The target was the CRISPR-associated protein Csx16 from Pseudomonadota.

Target sequence: MTTWFVSRHIGAIEWIKQQPIHIDRFVEHLNVANIQADDIVIGTLPIHLAAEVCQKGAKFYFLSVNVARYQRGTELTCEQLVEQGCSLQPFYIEKL

Starting antibody Fv, numbered sequentially along each chain: VH: QITLKESGPTLVKPTQTLTLTCTFSGFPLNTNVVGVSWIRQPPGKALEWLASITGKDDKRYNPSLKSRLTVTKDTSKNQVVLTMTNMDPVDTATYYCARRHRFRLDYWGQGTLVTVSS VL: DIQMTQSPSSLSTSVGDRVTITCRASQDLLAFLAWYQQKPGKAPKLLIYDATSLESGVASRFSGSGSGTDFTFTISSLQPEDVATYFCQQYLGFPETFGQGTKLEIK

All structures and outcomes here were computed, and none was measured in the laboratory.

The first step paired R to K at heavy-chain position 102 with F to W at 103, both in CDR-H3, and had essentially no predicted effect on binding. Lysine lay against target Y92 as arginine had. Tryptophan kept phenylalanine's contacts with target G57, A58 and K59, reached Y92 and hydrogen-bonded to the G57 backbone. The extra contacts brought no net gain, so the starting design remained the current lead.

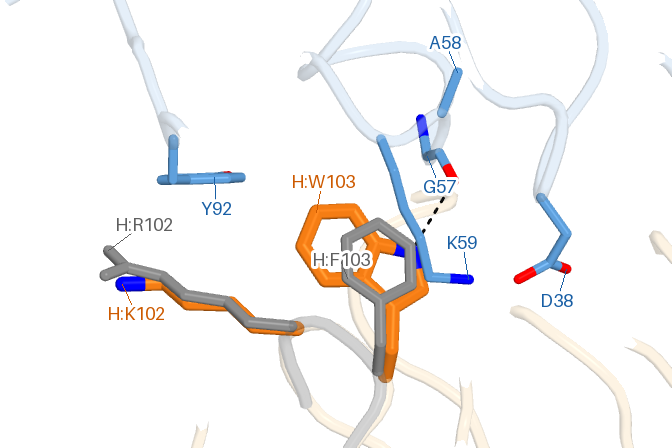
Heavy-chain R to K at 102 and F to W at 103, with old side chains gray, new ones orange, and target D38, G57, A58, K59 and Y92 blue. In every panel, a dashed line is a polar contact in that particular model; the text goes by what most predictions agree on, which may be fewer bonds.

In the variant with F to H at heavy-chain position 103, predicted binding was stronger than in the current lead. Histidine stayed against target G57 and K59 but left A58, and light-chain F32 lost touch with target Y61. A smaller, polar ring may better suit this patch of backbone and charged side chains. The mutation was kept.

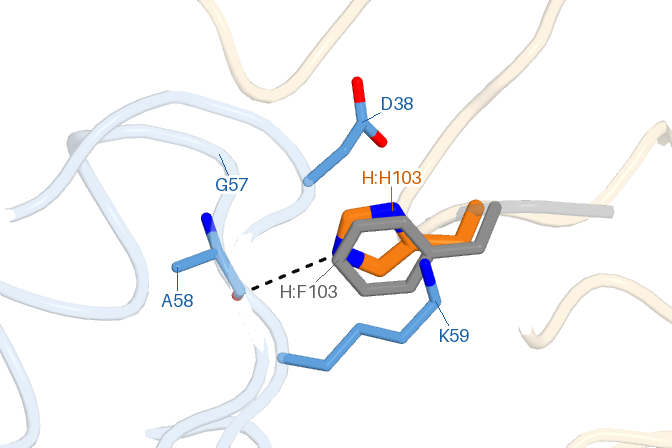
Heavy-chain F to H at 103, with target D38, G57, A58 and K59.

Given V to A at heavy-chain position 33, expected binding was greatly diminished. This CDR-H1 valine had rested on target Q55 and Y92, whereas the alanine variant could not be placed reliably. Removing two methyl groups probably cost useful packing, and valine stayed.

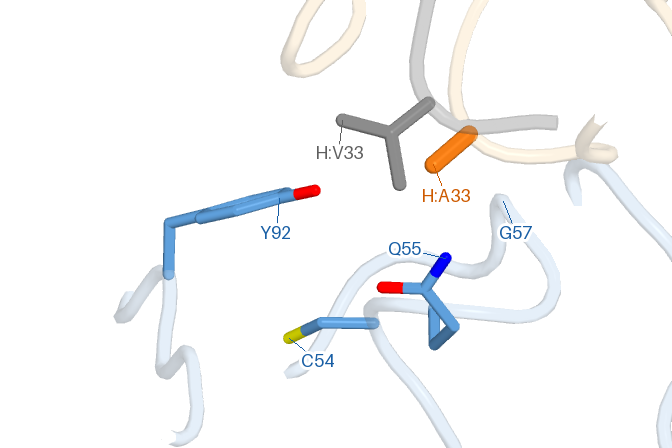
Heavy-chain V to A at 33, with target C54, Q55, G57 and Y92.

Applied together in CDR-L3, L to I at light-chain position 92 and G to M at 93 yielded a looser predicted binder. Isoleucine preserved the contact with target I40, and methionine pressed against target M1, which glycine had only grazed. Light-chain L30, however, lost its backbone hydrogen bond to target Y61. Neither mutation could be blamed separately, and both were dropped.

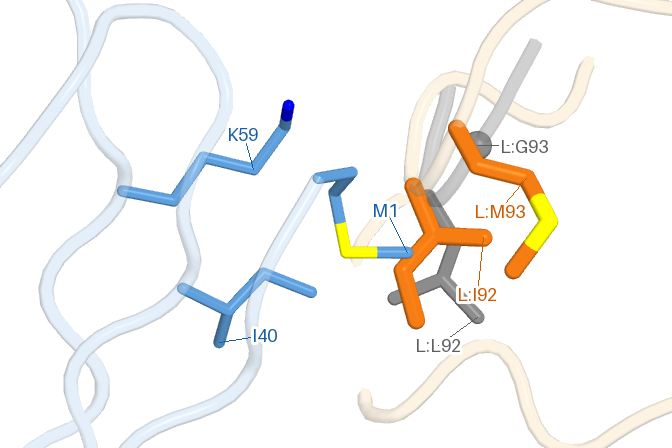
Light-chain L to I at 92 and G to M at 93, with target M1, I40 and K59.

The next step, R to K at heavy-chain position 60 with Y to F at light-chain position 91, was predicted to be strongly unfavorable. The CDR-H2 arginine had formed a salt bridge with target D38 and a hydrogen bond to the A37 backbone, while the CDR-L3 tyrosine had a backbone hydrogen bond to target K59. Although both mutations were conservative, no trustworthy complex emerged to show what had changed. Neither was kept.

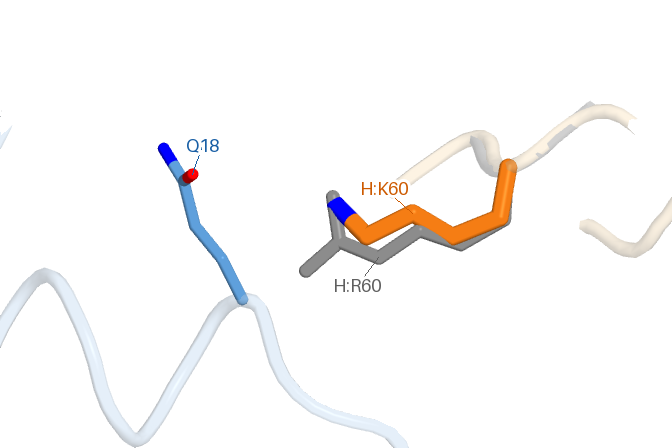
Heavy-chain R to K at 60, with the old binder laid onto the new pose and target Q18 drawn.

With V to L at heavy-chain position 33, modelled binding was far weaker than in the current lead. Leucine still met target Q55 and Y92, and light-chain F32 regained target Y61, so the contacts did not explain the drop. Taken with alanine, the result suggested a need for valine's size and branched shape, and valine was retained.

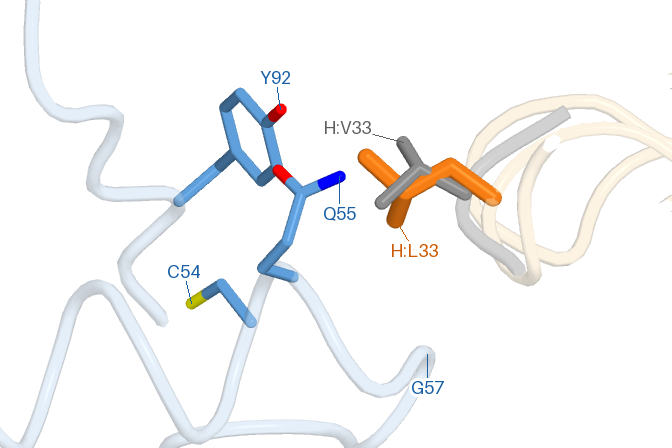
Heavy-chain V to L at 33, with target C54, Q55, G57 and Y92.

Given L to T at light-chain position 92, binding was expected to improve. Leucine had leaned on target I40; threonine only brushed I40 and K59, and light-chain F32 now reached I40. Two like-charge pairings disappeared, heavy-chain D58 with target D38 and heavy-chain R100 with target K59, as did the backbone hydrogen bond between light-chain L30 and target Y61. The smaller side chain may have let the interface settle more comfortably. This variant became the current lead.

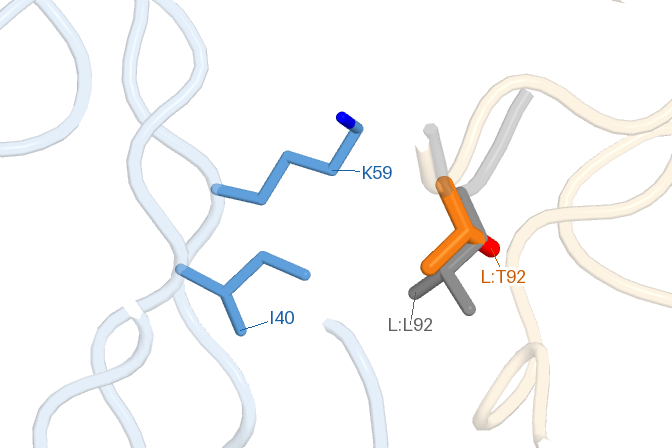
Light-chain L to T at 92, with target I40 and K59.

R to G at heavy-chain position 60 yielded a much looser predicted binder, with no dependable placement on the target. Glycine had no side chain to replace arginine's bonds to target A37 and D38, and may also have made the loop too flexible. Arginine stayed.

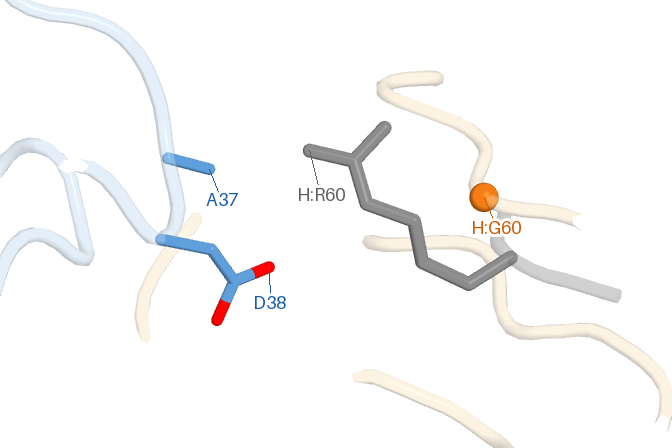
Heavy-chain R to G at 60, with target A37 and D38.

R to N at heavy-chain position 60, combined with T to V at light-chain position 92, had no appreciable predicted effect. Asparagine gave up arginine's bonds and scarcely reached target D38, while valine skimmed target I40 and K59, as threonine had, and also M1. Like charges drew close too, heavy-chain R100 to target K59 and light-chain E96 to target D38. The contacts left this tolerance unexplained, but the salt bridge at 60 appeared dispensable in this pairing. The current lead stood.

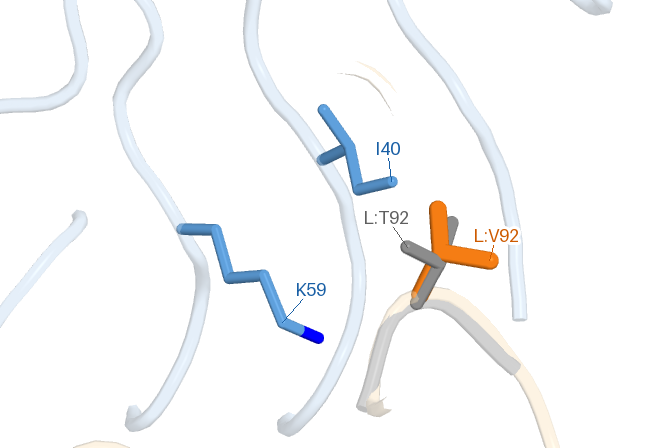
Light-chain T to V at 92, with target I40 and K59.

In the variant with H to F at heavy-chain position 103 and Y to S at light-chain position 91, computed binding was far weaker. In the current lead, histidine by now hydrogen-bonded to target D38 and the G57 backbone; phenylalanine could do neither. Serine kept the backbone bond to target K59, but light-chain A31 and D50 left target P90, and light-chain F32 traded target I40 for Y61. Either mutation could have contributed, and both were discarded.

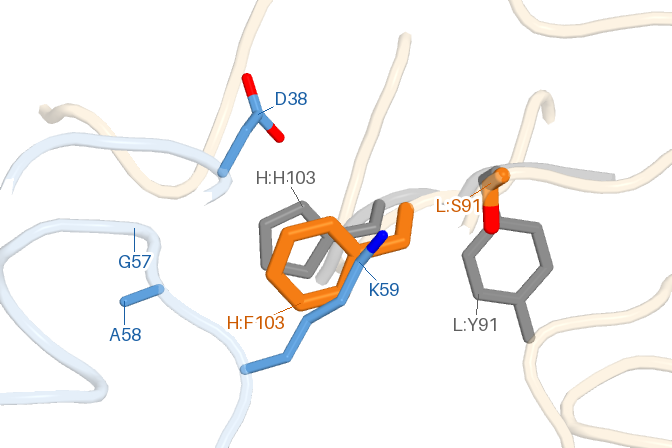
Heavy-chain H to F at 103 and light-chain Y to S at 91, with target D38, G57, A58 and K59.

Given H to W at heavy-chain position 103 alone, expected binding fell sharply. Tryptophan kept the bond to the target G57 backbone but lost that to D38. Light-chain A31 and D50 again left target P90, and new backbone bonds from light-chain L30 and A31 to target Y61 did not compensate. A compact, polar ring again seemed the better fit, and histidine remained.

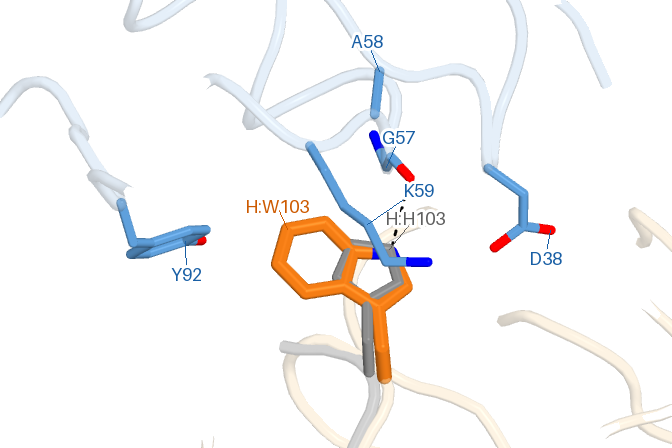
Heavy-chain H to W at 103, with target D38, G57, A58, K59 and Y92.

A to M at light-chain position 31, in CDR-L1, yielded a binder predicted to match the current lead. Alanine had touched target P90, and methionine extended to Y61 as well. The site apparently had room for a longer side chain without rewarding it, so alanine stayed.

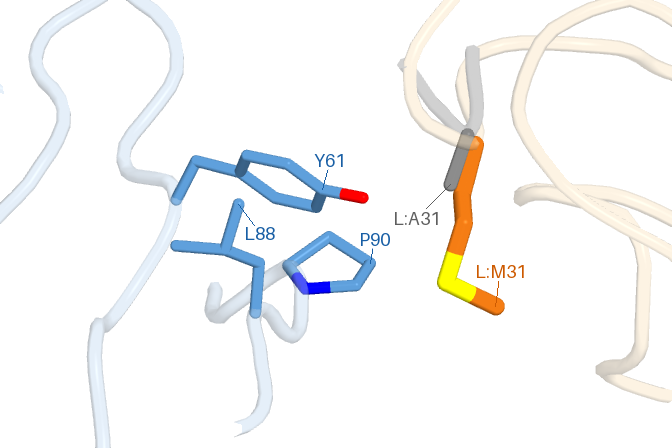
Light-chain A to M at 31, with target Y61, L88 and P90.

D to V at light-chain position 28, in the same loop, was predicted to be about neutral. Both residues sat against target P20, suggesting that this contact did not depend on charge. The mutation was not carried forward.

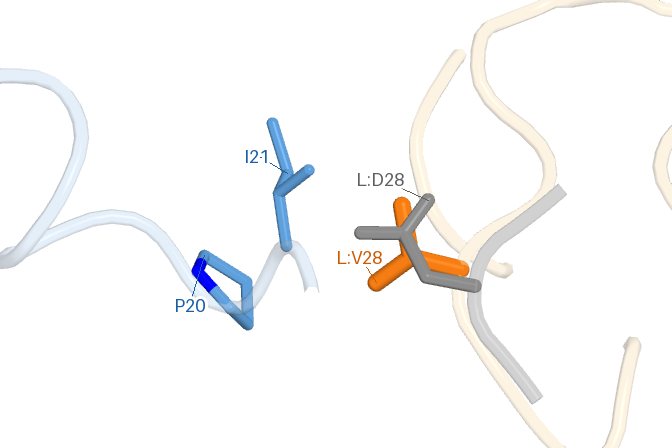
Light-chain D to V at 28, with target P20 and I21.

With L to F at heavy-chain position 105 and F to W at light-chain position 32, modelled binding was far weaker, and the complex's arrangement was uncertain. The CDR-H3 leucine had made no consistent target contact, whereas the CDR-L1 phenylalanine had nestled among target I40, K59 and P90. Added bulk could have crowded the interface or the antibody itself. Both mutations were rejected.

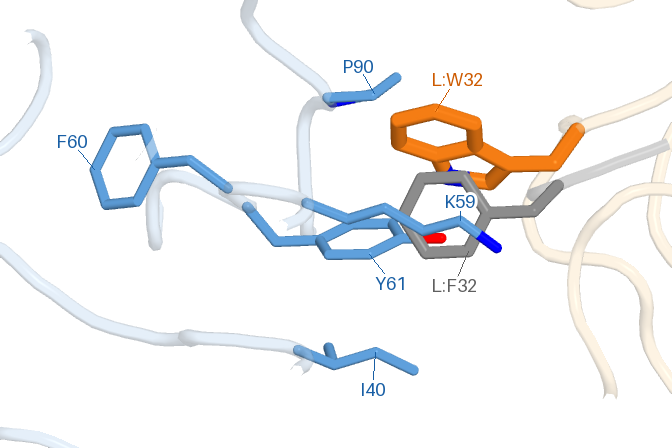
Light-chain F to W at 32, with target I40, K59, F60, Y61 and P90.

Given G to I at light-chain position 93, expected binding was severely diminished, and no reliable binding arrangement was found. Glycine had only grazed target M1, so its value may have lain in taking little space or allowing a particular CDR-L3 backbone shape. It was retained.

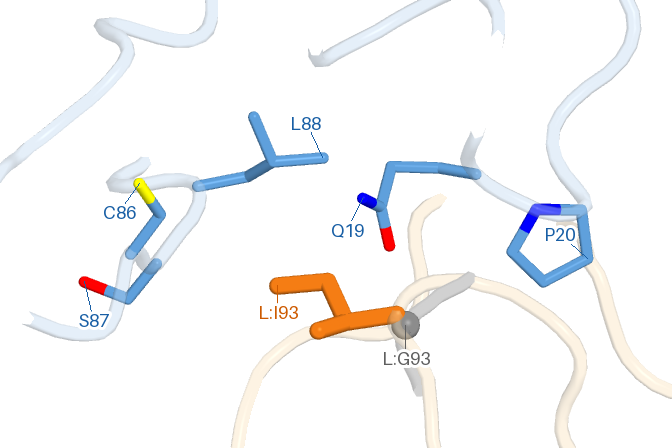
Light-chain G to I at 93, with the old binder laid onto the new pose and target Q19, P20, C86, S87 and L88 drawn.

N to A at heavy-chain position 32, applied with L to V at light-chain position 29, yielded a tighter predicted binder. In CDR-H1, alanine met target K56 as asparagine had; in CDR-L1, neither residue at 29 steadily touched the target. Heavy-chain D58 gained contact with target A37, and light-chain F32 with target Y61. The benefit may therefore have been indirect, and could not be assigned to either mutation. Both were kept.

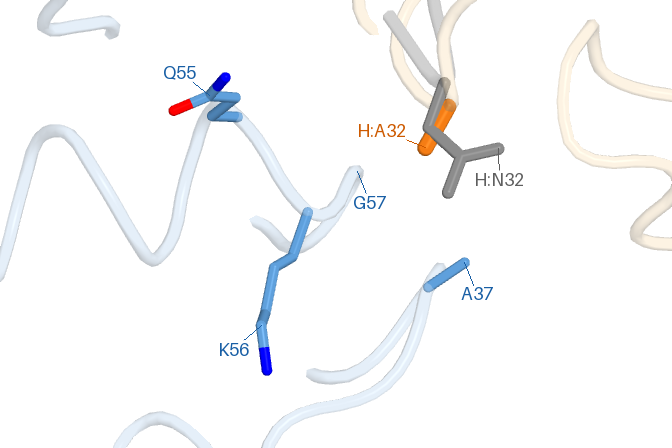
Heavy-chain N to A at 32, with target A37, Q55, K56 and G57.

That variant ranked best overall, with predicted binding far better than the start. It carried heavy-chain A32 and H103 and light-chain V29 and T92.

Final sequence: VH: QITLKESGPTLVKPTQTLTLTCTFSGFPLNTAVVGVSWIRQPPGKALEWLASITGKDDKRYNPSLKSRLTVTKDTSKNQVVLTMTNMDPVDTATYYCARRHRHRLDYWGQGTLVTVSS VL: DIQMTQSPSSLSTSVGDRVTITCRASQDVLAFLAWYQQKPGKAPKLLIYDATSLESGVASRFSGSGSGTDFTFTISSLQPEDVATYFCQQYTGFPETFGQGTKLEIK

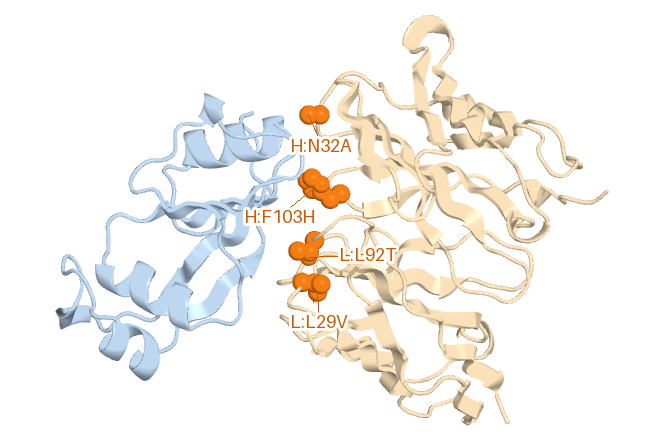
The final complex, with the target pale blue, the binder pale orange and side chains that differ from the start as orange spheres.

Against Csx16, the predictions favored a heavy chain with valine at 33 against target Q55 and Y92, and a compact, polar histidine at 103 beside target G57 and K59. Heavy-chain R60 and R100 formed salt bridges with target D38, although asparagine at 60 was tolerated in one pairing. Light-chain L30 and F32 supplied hydrophobic packing across target I21, I40, Y61 and P90, and light-chain Y91 made a backbone hydrogen bond to target K59. The predictions also preferred a small residue such as threonine at light-chain 92, glycine at 93, and heavy-chain A32 together with light-chain V29.

They argued against alanine or leucine at heavy-chain 33, glycine at 60, larger rings at 103, and a bulky residue at light-chain 93. Overall, they favored side chains of fitting size and polarity over those that simply touched more of the target.